# Designing an antibody Fv against a Bacillaceae threonine dehydratase

The target, threonine dehydratase from Bacillaceae (possibly a single domain): MEYLLKSKSSAIPCLIEADPGSNLYMIRSADTSGQGFNTKEELIQWVEENWNPEDFEDPEELKQAIRRISAD

The starting heavy chain (HC) and light chain (LC), each numbered sequentially: VH: QVQLVESGGGLVKPGGSLRLSCVSSGFTVSDYGTSWVRQAPGGGLEWVANIQAGTGAIYYVDSVKGRFTSSRDNTKNSLFLQLNSLRAEDTGIYYCTRRAPSNANWGQGTLVTVSS VL: DVVLTQSPLSLPVILGQPASISCRSSQSVVYTEDSTRLNWFQQRPGQSPRRLIYKVSNRASGVPERFSGSGSGTDFTLEISRVEAEDVGIYYCMQTVQRPYTFGQGTKVEIK

All structures and binding outcomes here are computational predictions, and none has been measured.

## 1. Isoleucine in place of LC Thr32

With isoleucine in place of LC Thr32, in CDR-L1, predicted binding was essentially unchanged. Threonine had rested against the target's Lys63. The larger, more hydrophobic isoleucine also reached Ile66 on the same helix, but the added contact brought no clear benefit, and the starting design was kept.

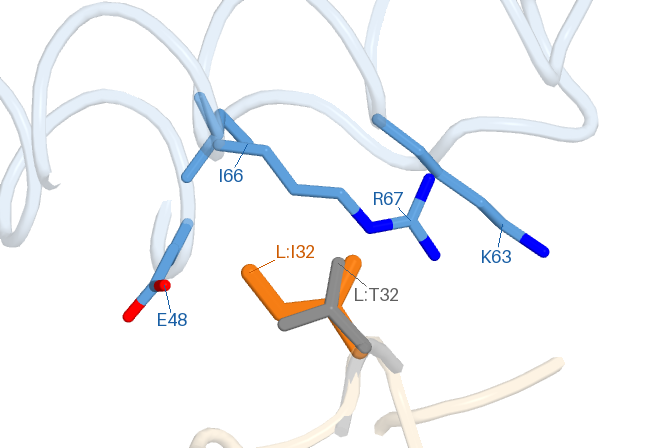
Isoleucine (orange) in place of LC Thr32 (gray), with target residues Glu48, Lys63, Ile66 and Arg67 (blue). Throughout, dashed lines are the polar contacts of just the one model drawn; a bond that most other predictions lack is treated as absent in the text.

## 2. Tyrosine in place of LC Gln98

Tyrosine in place of LC Gln98, in CDR-L3, made neither a better nor a poorer predicted binder. Both side chains only grazed the target's Glu54, so the aromatic ring apparently found little to engage. The starting design stood.

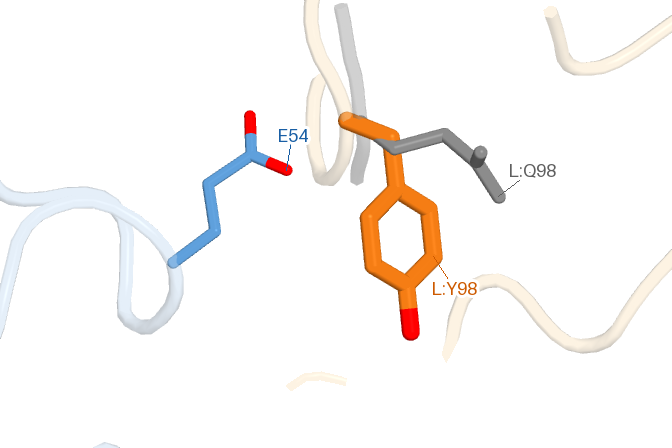
Tyrosine in place of LC Gln98, with target Glu54.

## 3. Methionine in place of LC Arg37

Methionine in place of LC Arg37, in CDR-L1, gave a better predicted binder. Arginine had donated hydrogen bonds to the backbone of target Glu48 and Glu49, whereas methionine lay against Glu48. Nearby, LC Thr96 and Val97 gained backbone hydrogen bonds to target Asn52, and LC Tyr101 settled against it, although HC Arg99 lost packing with Glu49 and LC Tyr31 with Ile66.

Burying a charge is costly, so a neutral, flexible side chain may have fitted more easily and let CDR-L3 approach the target. This mutant became the best design so far.

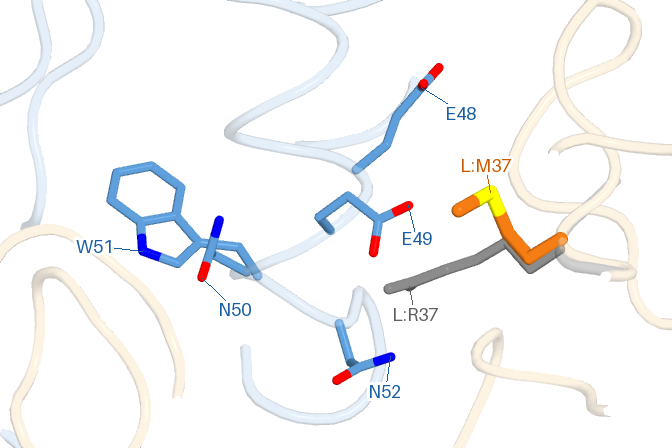
Methionine in place of LC Arg37, with target residues Glu48 through Asn52.

## 4. Tryptophan in place of LC Tyr101

The mutant with tryptophan in place of LC Tyr101, in CDR-L3, was about level with the best design so far in predicted binding. Like tyrosine, tryptophan offers an aromatic face and a hydrogen-bond donor, and it preserved both the packing and the bond with target Asn52. Tyrosine was retained.

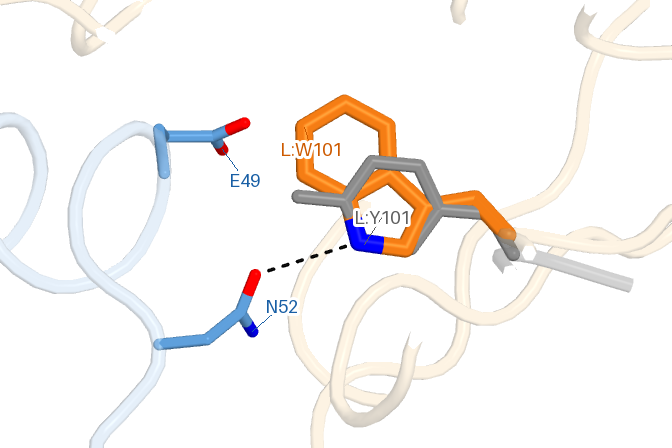
Tryptophan in place of LC Tyr101, with target Glu49 and Asn52.

## 5. Aspartate in place of LC Arg99

A poorer predicted binder resulted from aspartate in place of LC Arg99, in CDR-L3. Arginine had formed a salt bridge with target Asp55 and hydrogen bonds with Asn52 and Glu54. Aspartate kept the Asn52 bond but brought a negative charge close to Asp55, and LC Thr96 and Val97 lost their bonds to Asn52. Exchanging attraction for repulsion probably explained the decline, and the substitution was dropped.

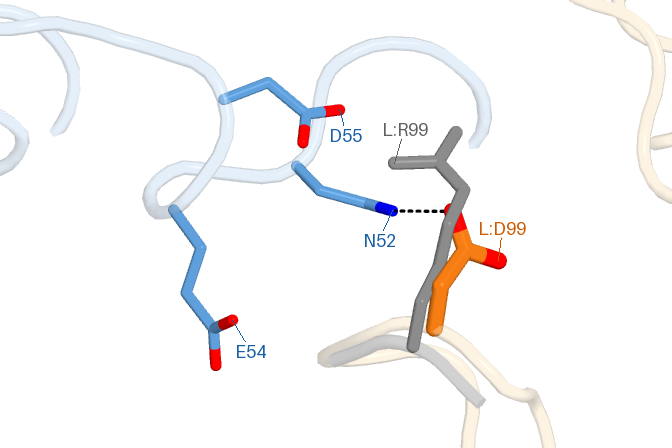
Aspartate in place of LC Arg99, with target Asn52, Glu54 and Asp55.

## 6. Leucine in place of LC Val29

Leucine in place of LC Val29, in CDR-L1, produced a poorer predicted binder. Neither residue touched the target consistently. Farther away, HC Tyr59 gained a hydrogen bond to target Asp55, while HC Asp31 lost packing with Gln35. These changes offered no clear explanation, though the longer side chain may have disturbed its loop. Valine stayed.

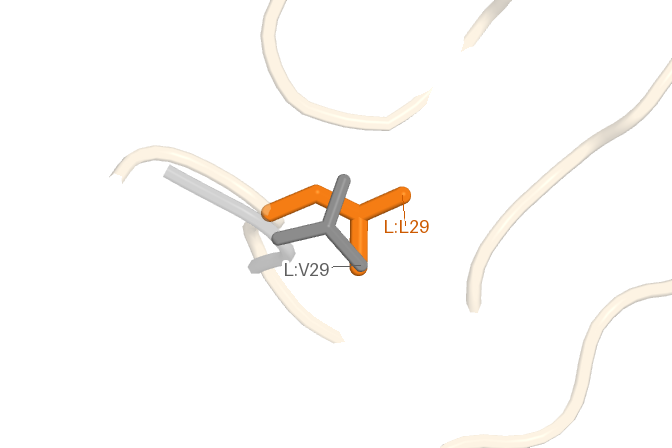
Leucine in place of LC Val29, with no target residue close enough to show.

## 7. Proline in place of LC Val97

Predicted binding hardly moved with proline in place of LC Val97, in CDR-L3. Valine's backbone hydrogen bond to target Asn52 gave way to a glancing contact, and the neighboring LC Thr96 lost its bond too. Either these bonds mattered little or a new one between HC Tyr59 and target Asp55 compensated. The substitution was not carried forward.

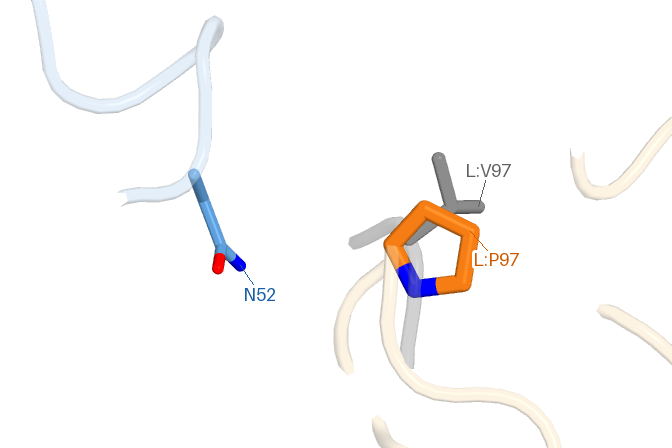
Proline in place of LC Val97, with target Asn52.

## 8. Leucine in place of HC Thr34

With leucine in place of HC Thr34, in CDR-H1, the mutant was a better predicted binder. Neither side chain made lasting contact with the target. Elsewhere, HC Thr55 came against target Ala30 and HC Arg99 against Glu49, while HC Ala53 lost packing with Asn50. The benefit was presumably indirect, perhaps from leucine supporting the loop from within. This became the best design so far, now also carrying HC Leu34 alongside LC Met37.

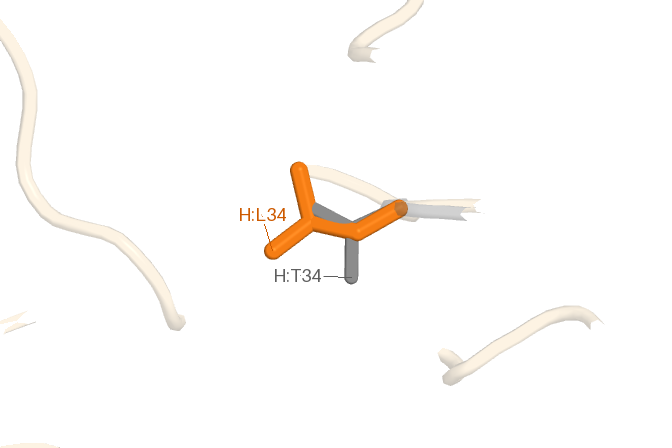
Leucine in place of HC Thr34, with no target residue close enough to show.

## 9. Serine in place of LC Thr96

Serine in place of LC Thr96, in CDR-L3, made a poorer predicted binder. Threonine's backbone had bonded to target Asn52, but serine held no stable contact. LC Tyr101 also lost packing with Asn52 and HC Arg99 with Glu49, although LC Arg99 gained a salt bridge to Glu54. Because the proline mutant had lost the same backbone bond harmlessly, threonine's branched shape may have mattered more, by steadying the loop. Threonine was kept.

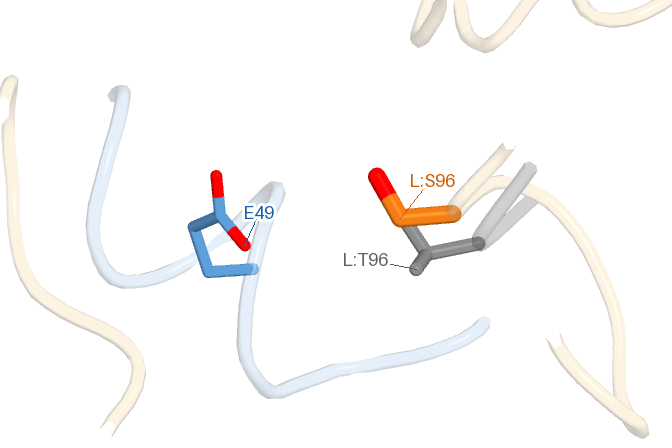
Serine in place of LC Thr96, with target Glu49.

## 10. Tyrosine in place of HC Gly33

Tyrosine in place of HC Gly33, in CDR-H1, yielded a much poorer predicted binder. The ring leaned on target Asn50, but glycine's backbone hydrogen bond to that residue disappeared. Packing was also lost between HC Asp31 and target Gln35, HC Tyr32 and Trp46, and HC Thr55 and Ala30. The broad, rigid ring probably pushed the surrounding loops out of position, and the mutant was set aside.

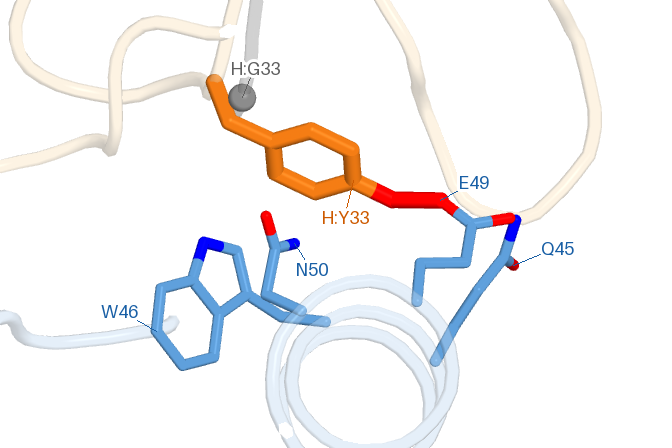
Tyrosine in place of HC Gly33, with the previous binder overlaid on the new pose and target Gln45, Trp46, Glu49 and Asn50 shown.

## 11. Methionine in place of HC Gly33

Methionine in place of HC Gly33 gave a better predicted binder. It preserved the backbone hydrogen bond to target Asn50 and added side-chain contact with that residue. HC Gln52 also bonded to the Asn50 backbone and LC Arg99 formed a salt bridge with Glu54, although LC Val97 and Tyr101 loosened their hold on Asn52.

A slender, flexible chain could apparently fill space that tyrosine could not occupy without disruption. Methionine joined the earlier substitutions in the best design so far.

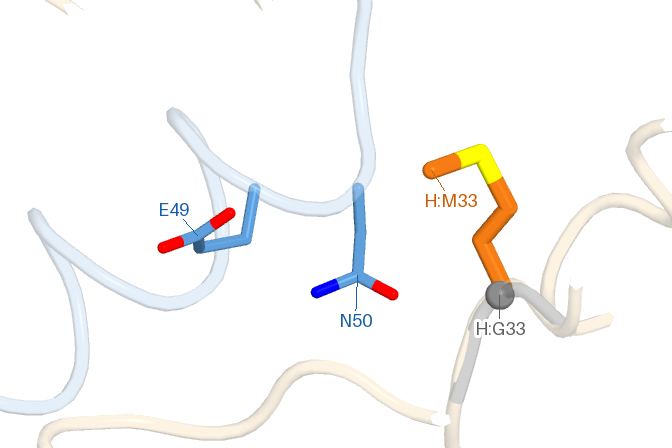
Methionine in place of HC Gly33, with target Glu49 and Asn50.

## 12. Arginine in place of HC Ser102

Arginine in place of HC Ser102, in CDR-H3, left an equally good predicted binder. The backbone hydrogen bond to target Gln45 survived, and arginine added a salt bridge to Glu42. Such a pair may contribute little when water competes for both charges, and LC Arg99 meanwhile lost its backbone bond to Glu54. Serine remained.

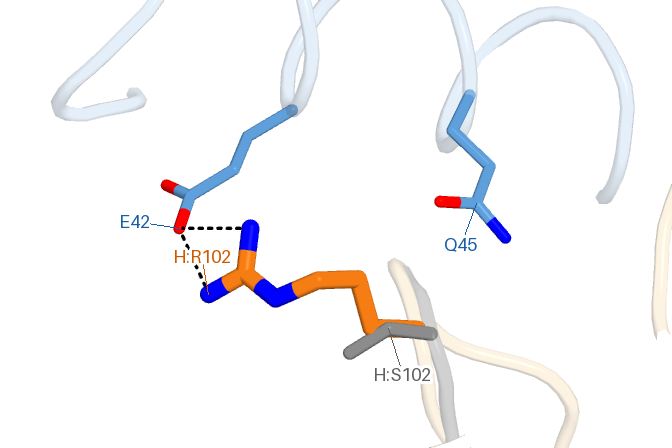
Arginine in place of HC Ser102, with target Glu42 and Gln45.

## 13. Lysine in place of HC Tyr32

A far poorer predicted binder came from lysine in place of HC Tyr32, in CDR-H1. Tyrosine had nestled against target Trp46, whereas lysine only brushed Trp46 and Asn50. HC Pro101 also lost contact with Trp46, HC Ser102 its bond to Gln45, and HC Thr55 its packing with Ala30. The aromatic ring seemed to organize a cluster that a thin, charged chain could not sustain, so tyrosine was kept.

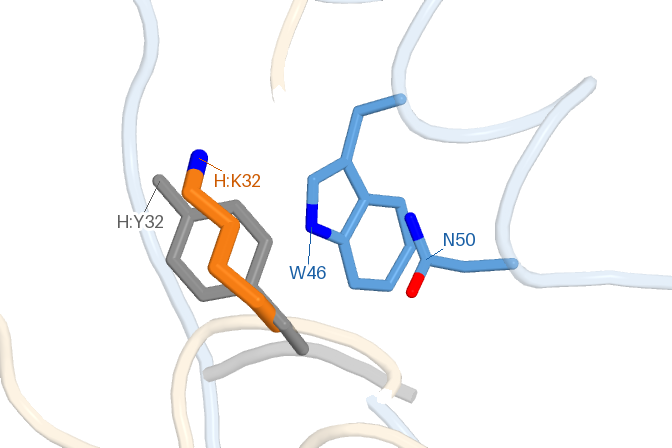
Lysine in place of HC Tyr32, with target Trp46 and Asn50.

## 14. Phenylalanine in place of LC Tyr31

Phenylalanine in place of LC Tyr31, in CDR-L1, was a comparable predicted binder. Removing the hydroxyl cost a hydrogen bond to the backbone of target Trp51, but the ring stayed against Glu48 and Pro53 and also reached Leu62. The hydrophobic gain may have balanced the polar loss. The best design so far was unchanged.

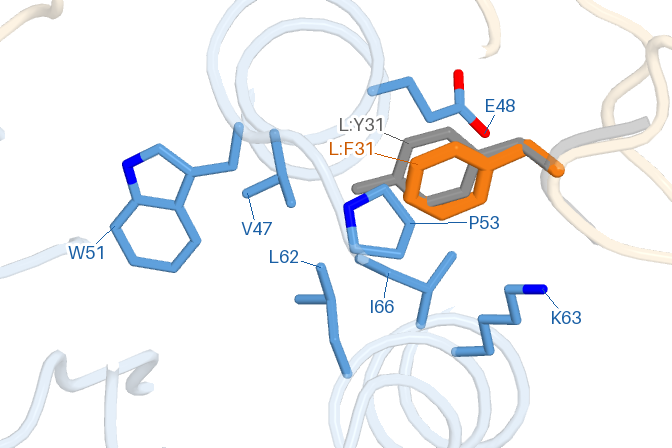
Phenylalanine in place of LC Tyr31, with target residues including Glu48, Trp51, Pro53 and Leu62.

## 15. Serine in place of HC Pro101

With serine in place of HC Pro101, in CDR-H3, the mutant was a poorer predicted binder. Proline had fitted against Glu42, Gln45 and Trp46 on a target helix. Serine gave up this packing and made a backbone hydrogen bond to Gln45, while HC Ser102 lost its own. Proline's nonpolar ring and rigidity probably both helped, and it was retained.

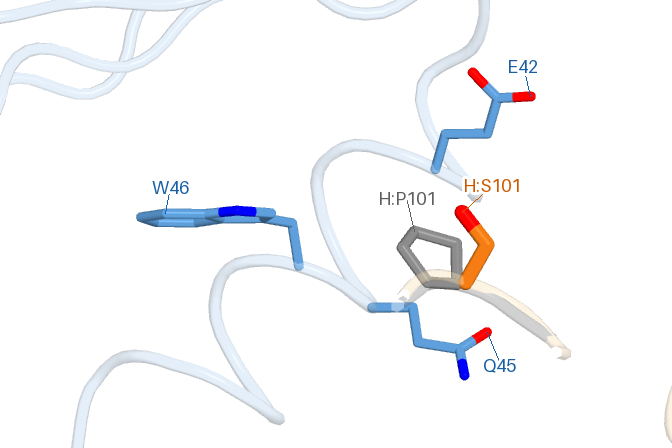
Serine in place of HC Pro101, with target Glu42, Gln45 and Trp46.

## The final design

The best design overall was the eleventh mutant, which combined LC Met37, HC Leu34 and HC Met33. It was a far better predicted binder than the starting design, and its interface was modelled with confidence.

Its sequences were: VH: QVQLVESGGGLVKPGGSLRLSCVSSGFTVSDYMLSWVRQAPGGGLEWVANIQAGTGAIYYVDSVKGRFTSSRDNTKNSLFLQLNSLRAEDTGIYYCTRRAPSNANWGQGTLVTVSS VL: DVVLTQSPLSLPVILGQPASISCRSSQSVVYTEDSTMLNWFQQRPGQSPRRLIYKVSNRASGVPERFSGSGSGTDFTLEISRVEAEDVGIYYCMQTVQRPYTFGQGTKVEIK

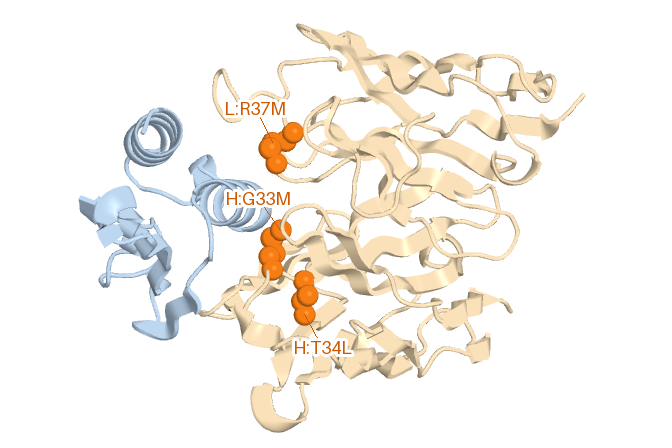
The final complex, with the target pale blue, the binder pale orange and the substituted side chains as orange spheres.

## What the predictions favored

The predictions favored close packing around the target's Trp46 and Asn50: an aromatic ring at HC 32, proline at HC 101, and flexible methionine at HC 33 with its backbone hydrogen bond intact. Leucine was preferred at HC 34, apparently as support.

On the light chain, they favored neutral methionine at LC 37 against target Glu48, and a positive charge at LC 99 facing Glu54 and Asp55. Either aromatic residue tested served at LC 31, beside target Pro53, and at LC 101, beside Asn52. Salt bridges from LC Glu33, Arg51 and Lys55 to target Arg67, Glu49 and Glu48, respectively, were present in the starting and final models, but their value was untested.

Extra contacts from LC 32 or HC 102 offered no clear gain. The predictions argued most strongly against a bulky ring at HC 33 and lysine at HC 32. They also disfavored a negative charge at LC 99, serine at HC 101 or LC 96, and leucine at LC 29.